A nanobody against the FAD assembly factor SdhE

The surface that this nanobody covers on SdhE from Rhodobacterales is built from helices and their adjoining loops, with aliphatic side chains lying among acidic and other polar ones.

The target sequence is: MSEPLDVMRKRLHMRSIRRGIKEMDLILMGFSKAHLAGLDATQLAVYDRLLNENDHDLYQWVSGQSDGPTEYDTLMAIIREGAVGVTRPTA

The starting nanobody sequence is: QLQLVESGGGLVQAGGSMRLSCAASGSISSNYGGWHRQAPGKQRELVAAIASGITFYDDSVKGRFTISRDNTKNTVYLQMNSLKVEDTAVYYCARWKREGGRLRRYWGQGTQVTVSS

In silico complex, binder last:
Amino acid sequence: MSEPLDVMRKRLHMRSIRRGIKEMDLILMGFSKAHLAGLDATQLAVYDRLLNENDHDLYQWVSGQSDGPTEYDTLMAIIREGAVGVTRPTA
Amino acid sequence: QLQLVESGGGLVQAGGSMRLSCAASGSISSNYGGWHRQAPGKQRELVAAIASGITFYDDSVKGRFTISRDNTKNTVYLQMNSLKVEDTAVYYCARWKREGGRLRRYWGQGTQVTVSS
Repeated sequence: MSEPLDVMRKRLHMRSIRRGIKEMDLILMGFSKAHLAGLDATQLAVYDRLLNENDHDLYQWVSGQSDGPTEYDTLMAIIREGAVGVTRPTA
Repeated sequence: QLQLVESGGGLVQAGGSMRLSCAASGSISSNYGGWHRQAPGKQRELVAAIASGITFYDDSVKGRFTISRDNTKNTVYLQMNSLKVEDTAVYYCARWKREGGRLRRYWGQGTQVTVSS
């Protein structure tokens, strides 16, 4: 492909933490720090598509308020497992 | 409705090995499988997860535990080697499924693992 994986990972990391919605930035930063290095090219491409989605929709999905397209179900499970306590009041 | 059945737990001596299994009944929409554990007096914590080739391990189990999946049996495994008394806990399987347009986490009933010194 035209982009080296390490360059792609850096680009996607920056896109994960610069969404402009504080709660979403925290959730996606947690995901990117924990997992981006371990994703292969296919998984990175799916994540790239996820980050191209509408920010309002993406926020609803990663925060658990709605569930999004089925193609993201695997990534969404990983993201939501890391988001416990960030998107829902514990009290 | 998704049902998860854990098996493989029991009593084992420190240094020993054990394999946990989590068989799912029904379809799974995400390729996520996770193992959590809850020791007496502690909160449930994620131990290992697998999702489409992505693996995660808690630092306390890295190098000792291996998570894997058999898609033909719709089963997620946790191979636990070099077990320590500190690994004593109830182990819970977690899977994610889209049902009625909702993506939900499902838990198994738990299986006790007891590591004796």

All structures, and all gains or losses of binding, are computed rather than measured. Residues are numbered sequentially along each chain, without an antibody scheme. Each variant is made from the template, the best nanobody so far.

The first variant combines Y32A and F56V. In CDR1, Tyr32 lies against the target's Ala77, Ile78 and Glu81, while Phe56 in CDR2 rests on target His35. Predicted binding is far weaker, and no reliable complex emerges. The loss of aromatic surface is a likely cause, although the two mutations cannot be judged separately.

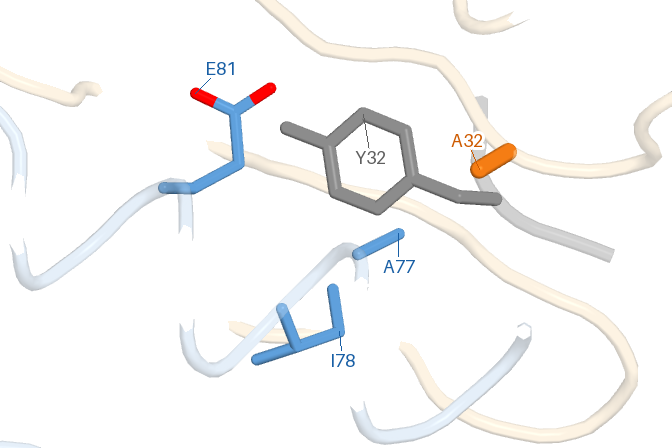
Y32A is shown beside Ala77, Ile78 and Glu81, with the old side chain gray, the new one orange and target residues blue. Throughout, dashed lines are the polar contacts of just the one model drawn; a bond that most other predictions lack is treated as absent in the text.

W96M replaces a CDR3 tryptophan that covers target Ala77, Arg80 and Glu81 and hydrogen-bonds to the last. The variant ranks worse. Methionine reaches only Ala77, and a new contact between binder Leu46 and Glu81 does not compensate. The flexible chain probably cannot replace the indole's breadth and hydrogen-bond donor.

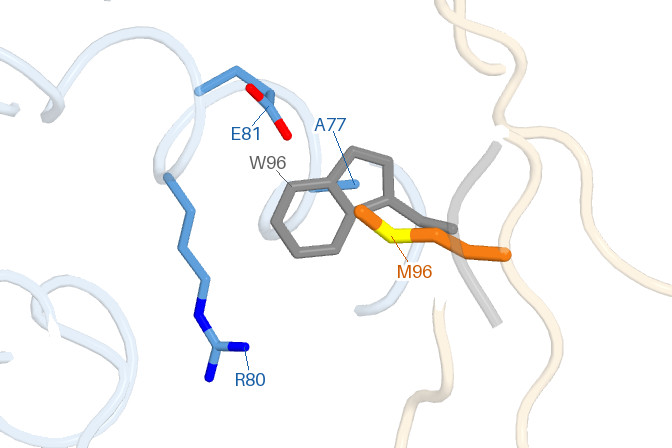
W96M is shown with target Ala77, Arg80 and Glu81.

W96R alters the same tryptophan, together with S52R in CDR2, where the serine's backbone bonds to target Gln43. The calculation strongly disfavors the pair and finds no dependable binding mode. Arginine at 96 may be repelled by target Arg80, but its share of the loss is unknown.

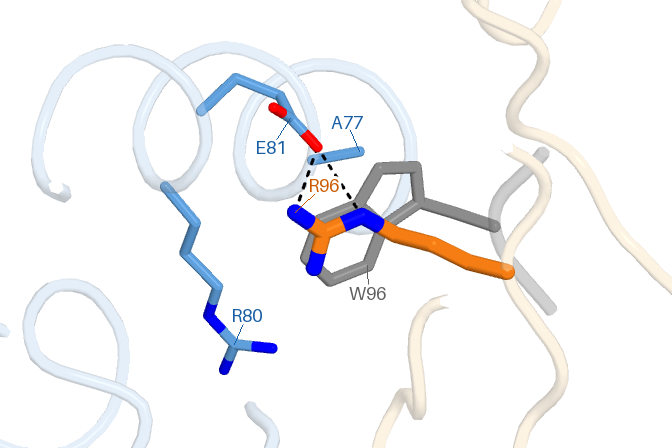
W96R appears beside target Ala77, Arg80 and Glu81.

R98H changes a CDR3 arginine that forms a salt bridge with target Asp73, touches Thr70 and hydrogen-bonds to the backbone of Asp67 and Gly68. It is predicted to weaken binding greatly, leaving the nanobody's placement uncertain. Histidine, shorter and mostly neutral, presumably cannot engage both loop and carboxylate.

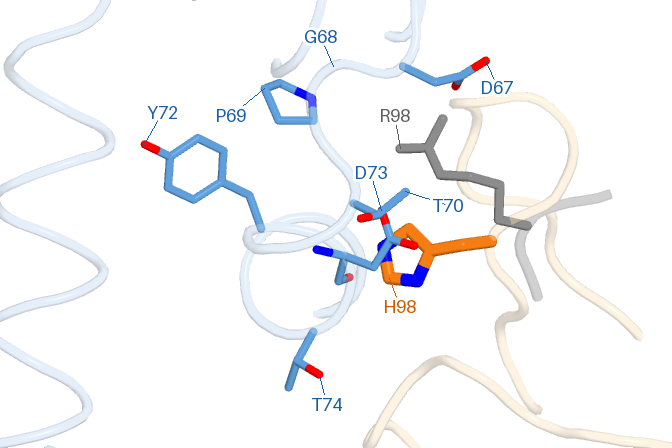
R98H is laid onto the template's pose near target Asp67, Gly68, Thr70 and Asp73.

W96E puts an acid in place of the indole that bonds to target Glu81. Predicted binding is weaker. No clear arrangement of the complex results, but a carboxylate would be expected to lose the ring's packing and to repel Glu81.

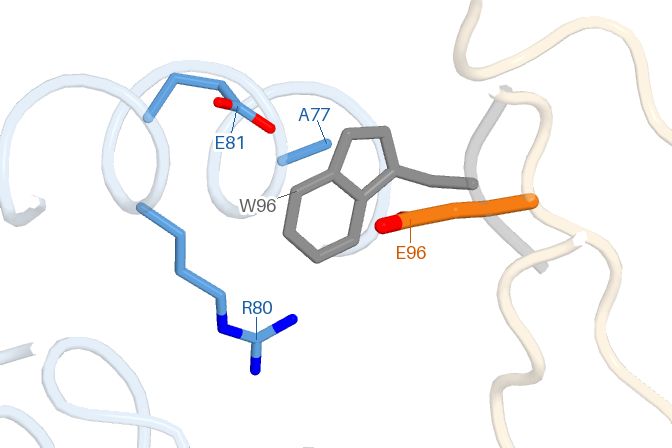
W96E is drawn with target Ala77, Arg80 and Glu81.

Y32S keeps a hydroxyl but removes the ring lying on target Ala77, Ile78 and Glu81. This variant ranks far worse and cannot be placed with confidence. As a single mutation, it suggests that the ring's coverage of this helix matters in its own right.

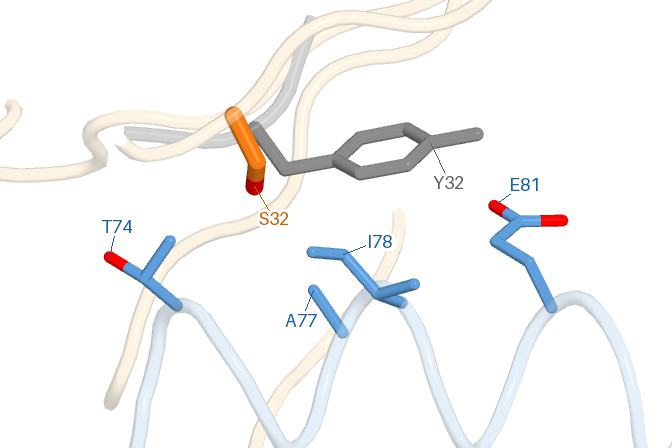
Y32S is laid onto the template's pose beside target Ala77, Ile78 and Glu81.

W96P substitutes proline for the tryptophan over target Ala77, Arg80 and Glu81. It is heavily disfavored by the calculation, which yields no convincing complex. Proline removes a backbone hydrogen-bond donor and may distort the base of CDR3, which could explain why it fares worse than methionine or glutamate.

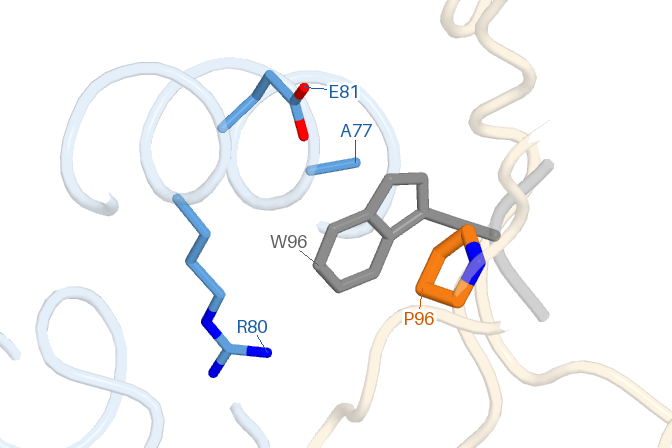
W96P is seen against target Ala77, Arg80 and Glu81.

S30T adds a methyl group to a CDR1 serine that only grazes target Asp73, Thr74 and Ala77. The mutation is predicted to strengthen binding and enters the template. Threonine settles against Asp73, probably filling a small gap, although binder Leu103 loses its backbone hydrogen bond to target Asp67.

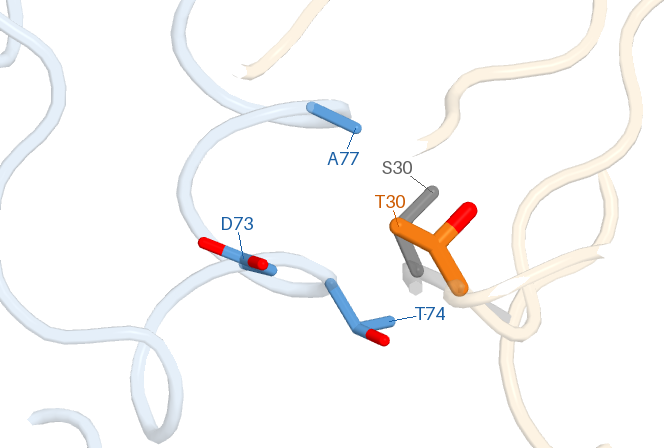
S30T is shown with target Asp73, Thr74 and Ala77.

N31Y and L103R come together. The backbone of binder Asn31 bonds to target Thr74, and Leu103 in CDR3 nestles against target Asp67, Asp73 and Met76. Predicted binding is much weaker, with no well-defined complex. Arginine may suit the leucine's niche poorly despite the nearby acids, though this pair alone cannot establish that.

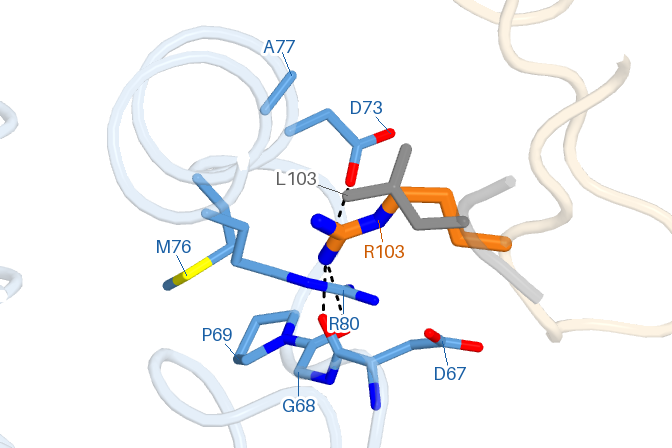
L103R appears among target Asp67, Asp73, Met76 and Arg80.

R98K preserves the positive charge that pairs with target Asp73 but removes the guanidinium bonded to the adjoining loop. It ranks worse. Lysine retains the salt bridge and the bond to target Gly68, yet loses the one to the Asp67 backbone. Arginine's several donors seem to matter in addition to its charge.

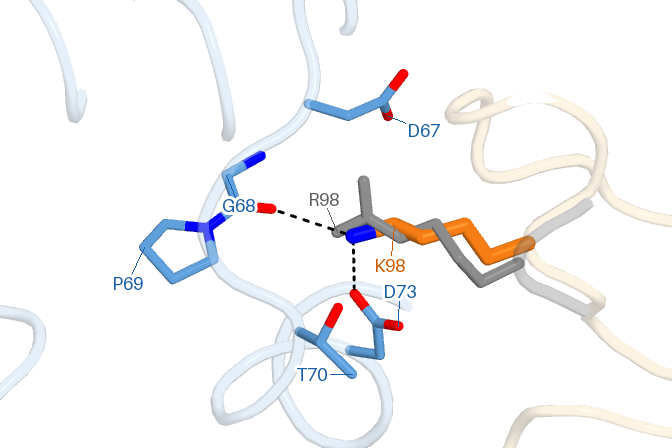
R98K is drawn with target Asp67, Gly68 and Asp73.

T30Y enlarges the residue resting on target Asp73. The calculation disfavors it. Tyrosine makes no lasting contact with the target, so it is probably too bulky for the space that threonine occupies.

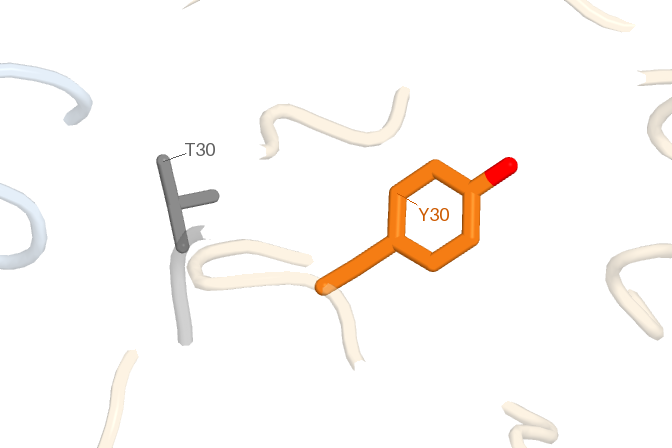
T30Y is shown with the old binder laid onto the new pose and no target residue near enough to draw.

N31Y is next made alone, at the asparagine whose backbone bonds to target Thr74. Predicted binding is essentially unchanged, and the template keeps Asn31. The bond survives, as befits a main-chain interaction. This tolerance points to L103R as the main liability in the earlier pair.

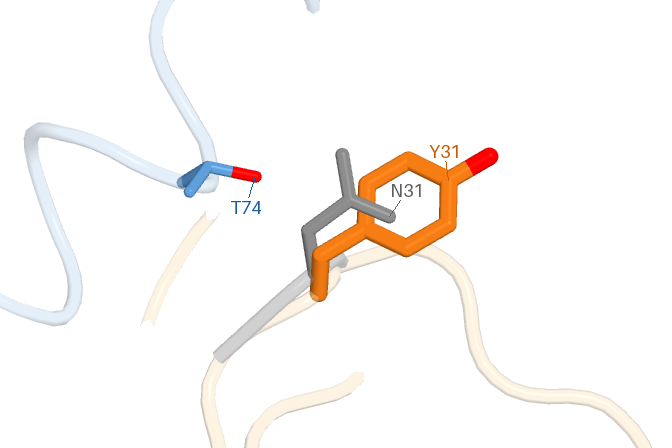
N31Y is seen beside target Thr74.

I54V shortens a CDR2 residue touching target Leu39 and Gln43, while L103I moves the branch of the leucine on target Asp67, Asp73 and Met76. Together they rank far worse, and the nanobody shifts. Val54 only brushes the target. Ile103 leaves Asp73 and Met76, touching Asp67 and Arg80 and making a backbone bond to target Gly64. Shape appears to matter at one or both sites.

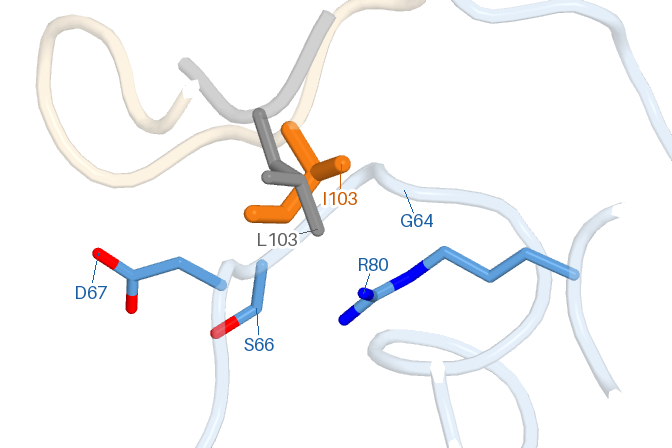
L103I is shown near target Gly64, Asp67 and Arg80, with the old binder laid onto the new pose.

I54Y places an aromatic ring where isoleucine meets target Leu39 and Gln43. Predicted binding is stronger, and this variant becomes the template. Tyrosine lies on target Leu39 and Ile78 and hydrogen-bonds to His35. Binder Ala51 loses contact with Ile78, but binder Gly53 and Thr55 now pair backbone to backbone with target Asp40 and Gly38, respectively. The ring probably helps seat CDR2 along this edge.

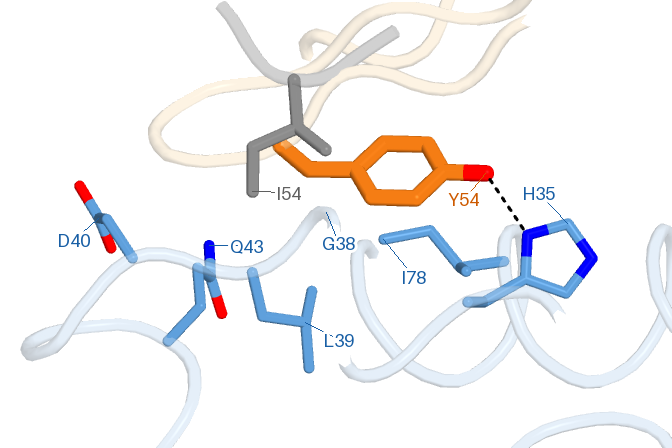
I54Y is drawn with target His35, Leu39, Gln43 and Ile78.

Y32E replaces the ring on target Ala77, Ile78 and Glu81, and Y54I reverts the tyrosine on target His35, Leu39 and Ile78. The combination is predicted to weaken binding severely and gives no trustworthy structure. The reversion presumably surrenders the preceding gain, while Glu32 would bring charge to a largely nonpolar patch beside an acid.

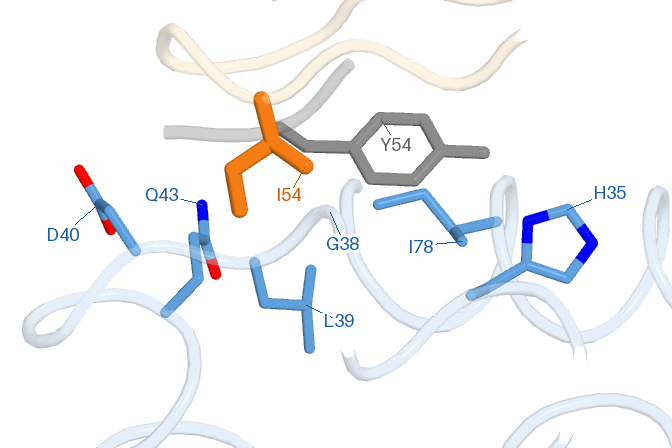
Y54I is laid onto the template's pose near target His35, Leu39 and Ile78.

S52K and F56Y change the serine whose backbone bonds to target Gln43 and the phenylalanine on target His35. The variant ranks better, and both mutations are carried forward. Lys52 keeps the backbone bond, and Tyr56 extends over target Ala34 as well as His35. Binder His36 also takes over packing against target Glu81 from Trp96. The wider reach of Tyr56 is a plausible reason, but neither mutation is tested alone.

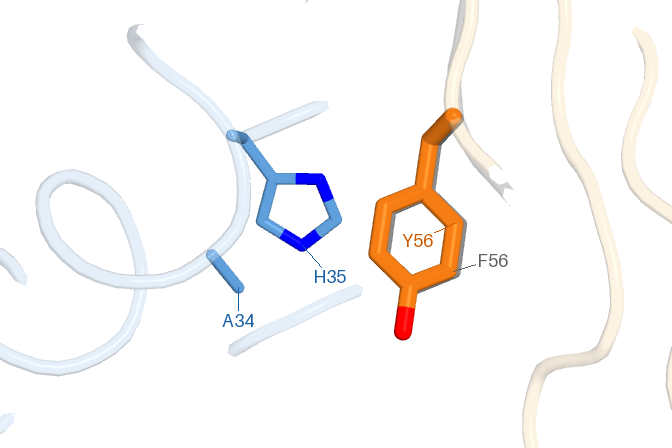
F56Y appears beside target Ala34 and His35.

Y56L exchanges that ring on target Ala34 and His35 for a branched aliphatic chain. Predicted binding is far weaker. Leucine touches only His35, as phenylalanine did, so the contacts hardly explain the size of the loss. A flat aromatic face may suit the histidine better.

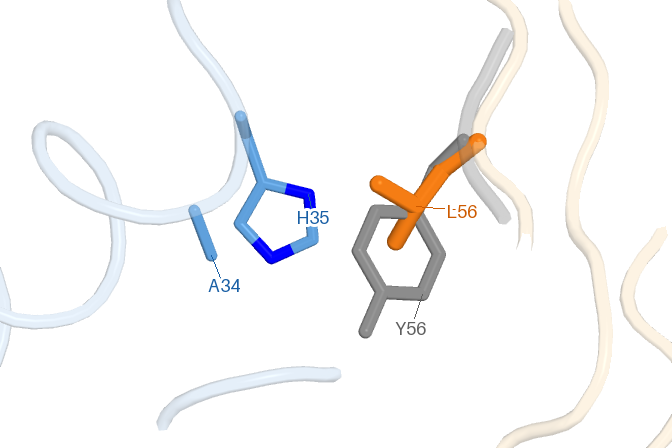
Y56L is shown with target Ala34 and His35.

R102H alters a CDR3 arginine that forms a salt bridge with target Asp67. The variant ranks about level with the template, which retains Arg102. Histidine hydrogen-bonds to the same aspartate, suggesting that a polar partner suffices here.

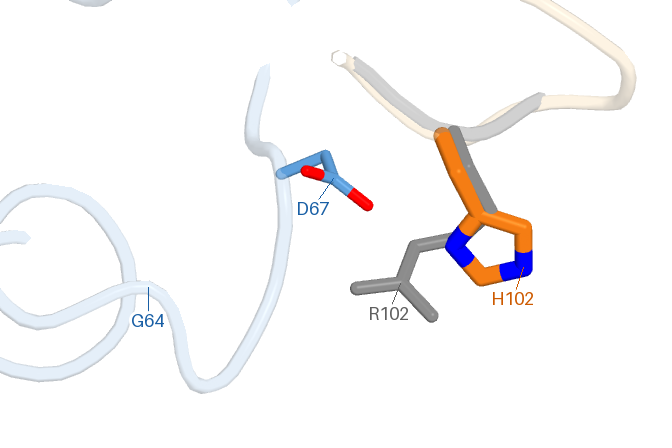
R102H is drawn near target Gly64 and Asp67.

T30Q and R98Y replace two residues that meet target Asp73. The threonine's backbone also bonds to target Thr74, and the arginine holds the target backbone at Asp67 and Gly68. The calculation strongly disfavors this variant and leaves its position unresolved. Earlier results make the loss of arginine the likelier cause, though glutamine may contribute.

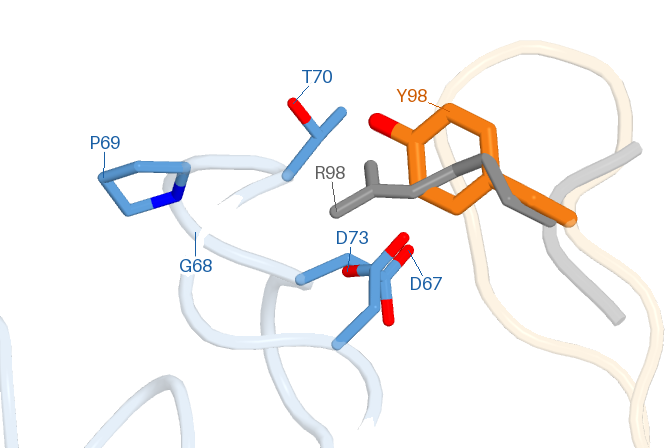
R98Y is laid onto the template's pose beside target Asp67, Gly68, Thr70 and Asp73.

The best design carries S30T, S52K, I54Y and F56Y. It ranks far better than the starting nanobody, and its interface is predicted with confidence.

Its sequence is: QLQLVESGGGLVQAGGSMRLSCAASGSISTNYGGWHRQAPGKQRELVAAIAKGYTYYDDSVKGRFTISRDNTKNTVYLQMNSLKVEDTAVYYCARWKREGGRLRRYWGQGTQVTVSS

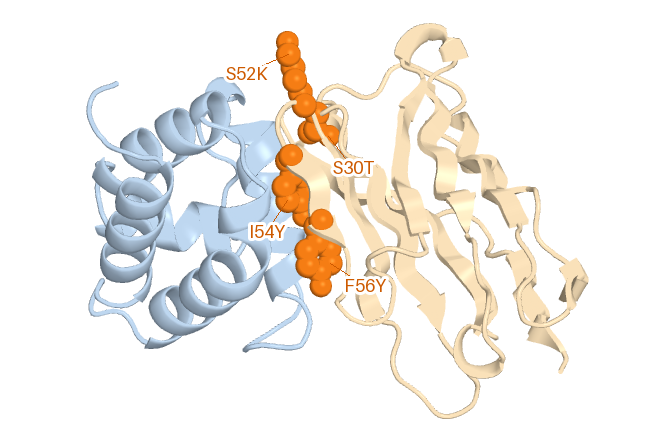
The final complex shows the target in pale blue and the binder in pale orange, with side chains that differ from the start as orange spheres.

On this target, the predictions favor aromatic side chains against the helices: binder Tyr32 and Trp96 over the stretch from target Ala77 to Glu81, and binder Tyr54 and Tyr56 around target His35, with the CDR2 backbone paired alongside. They favor arginine at binder position 98, which engages both target Asp73 and the neighboring loop, a compact threonine at 30 and, on less direct evidence, leucine at 103. Binder His36 and Arg105 also meet target Glu81 but remain untested, while binder positions 31, 52 and 102 each accept a substitution. The calculations argue against removing the aromatic rings, crowding position 30, or treating a similar side chain as equivalent where shape and hydrogen-bond geometry define the contact.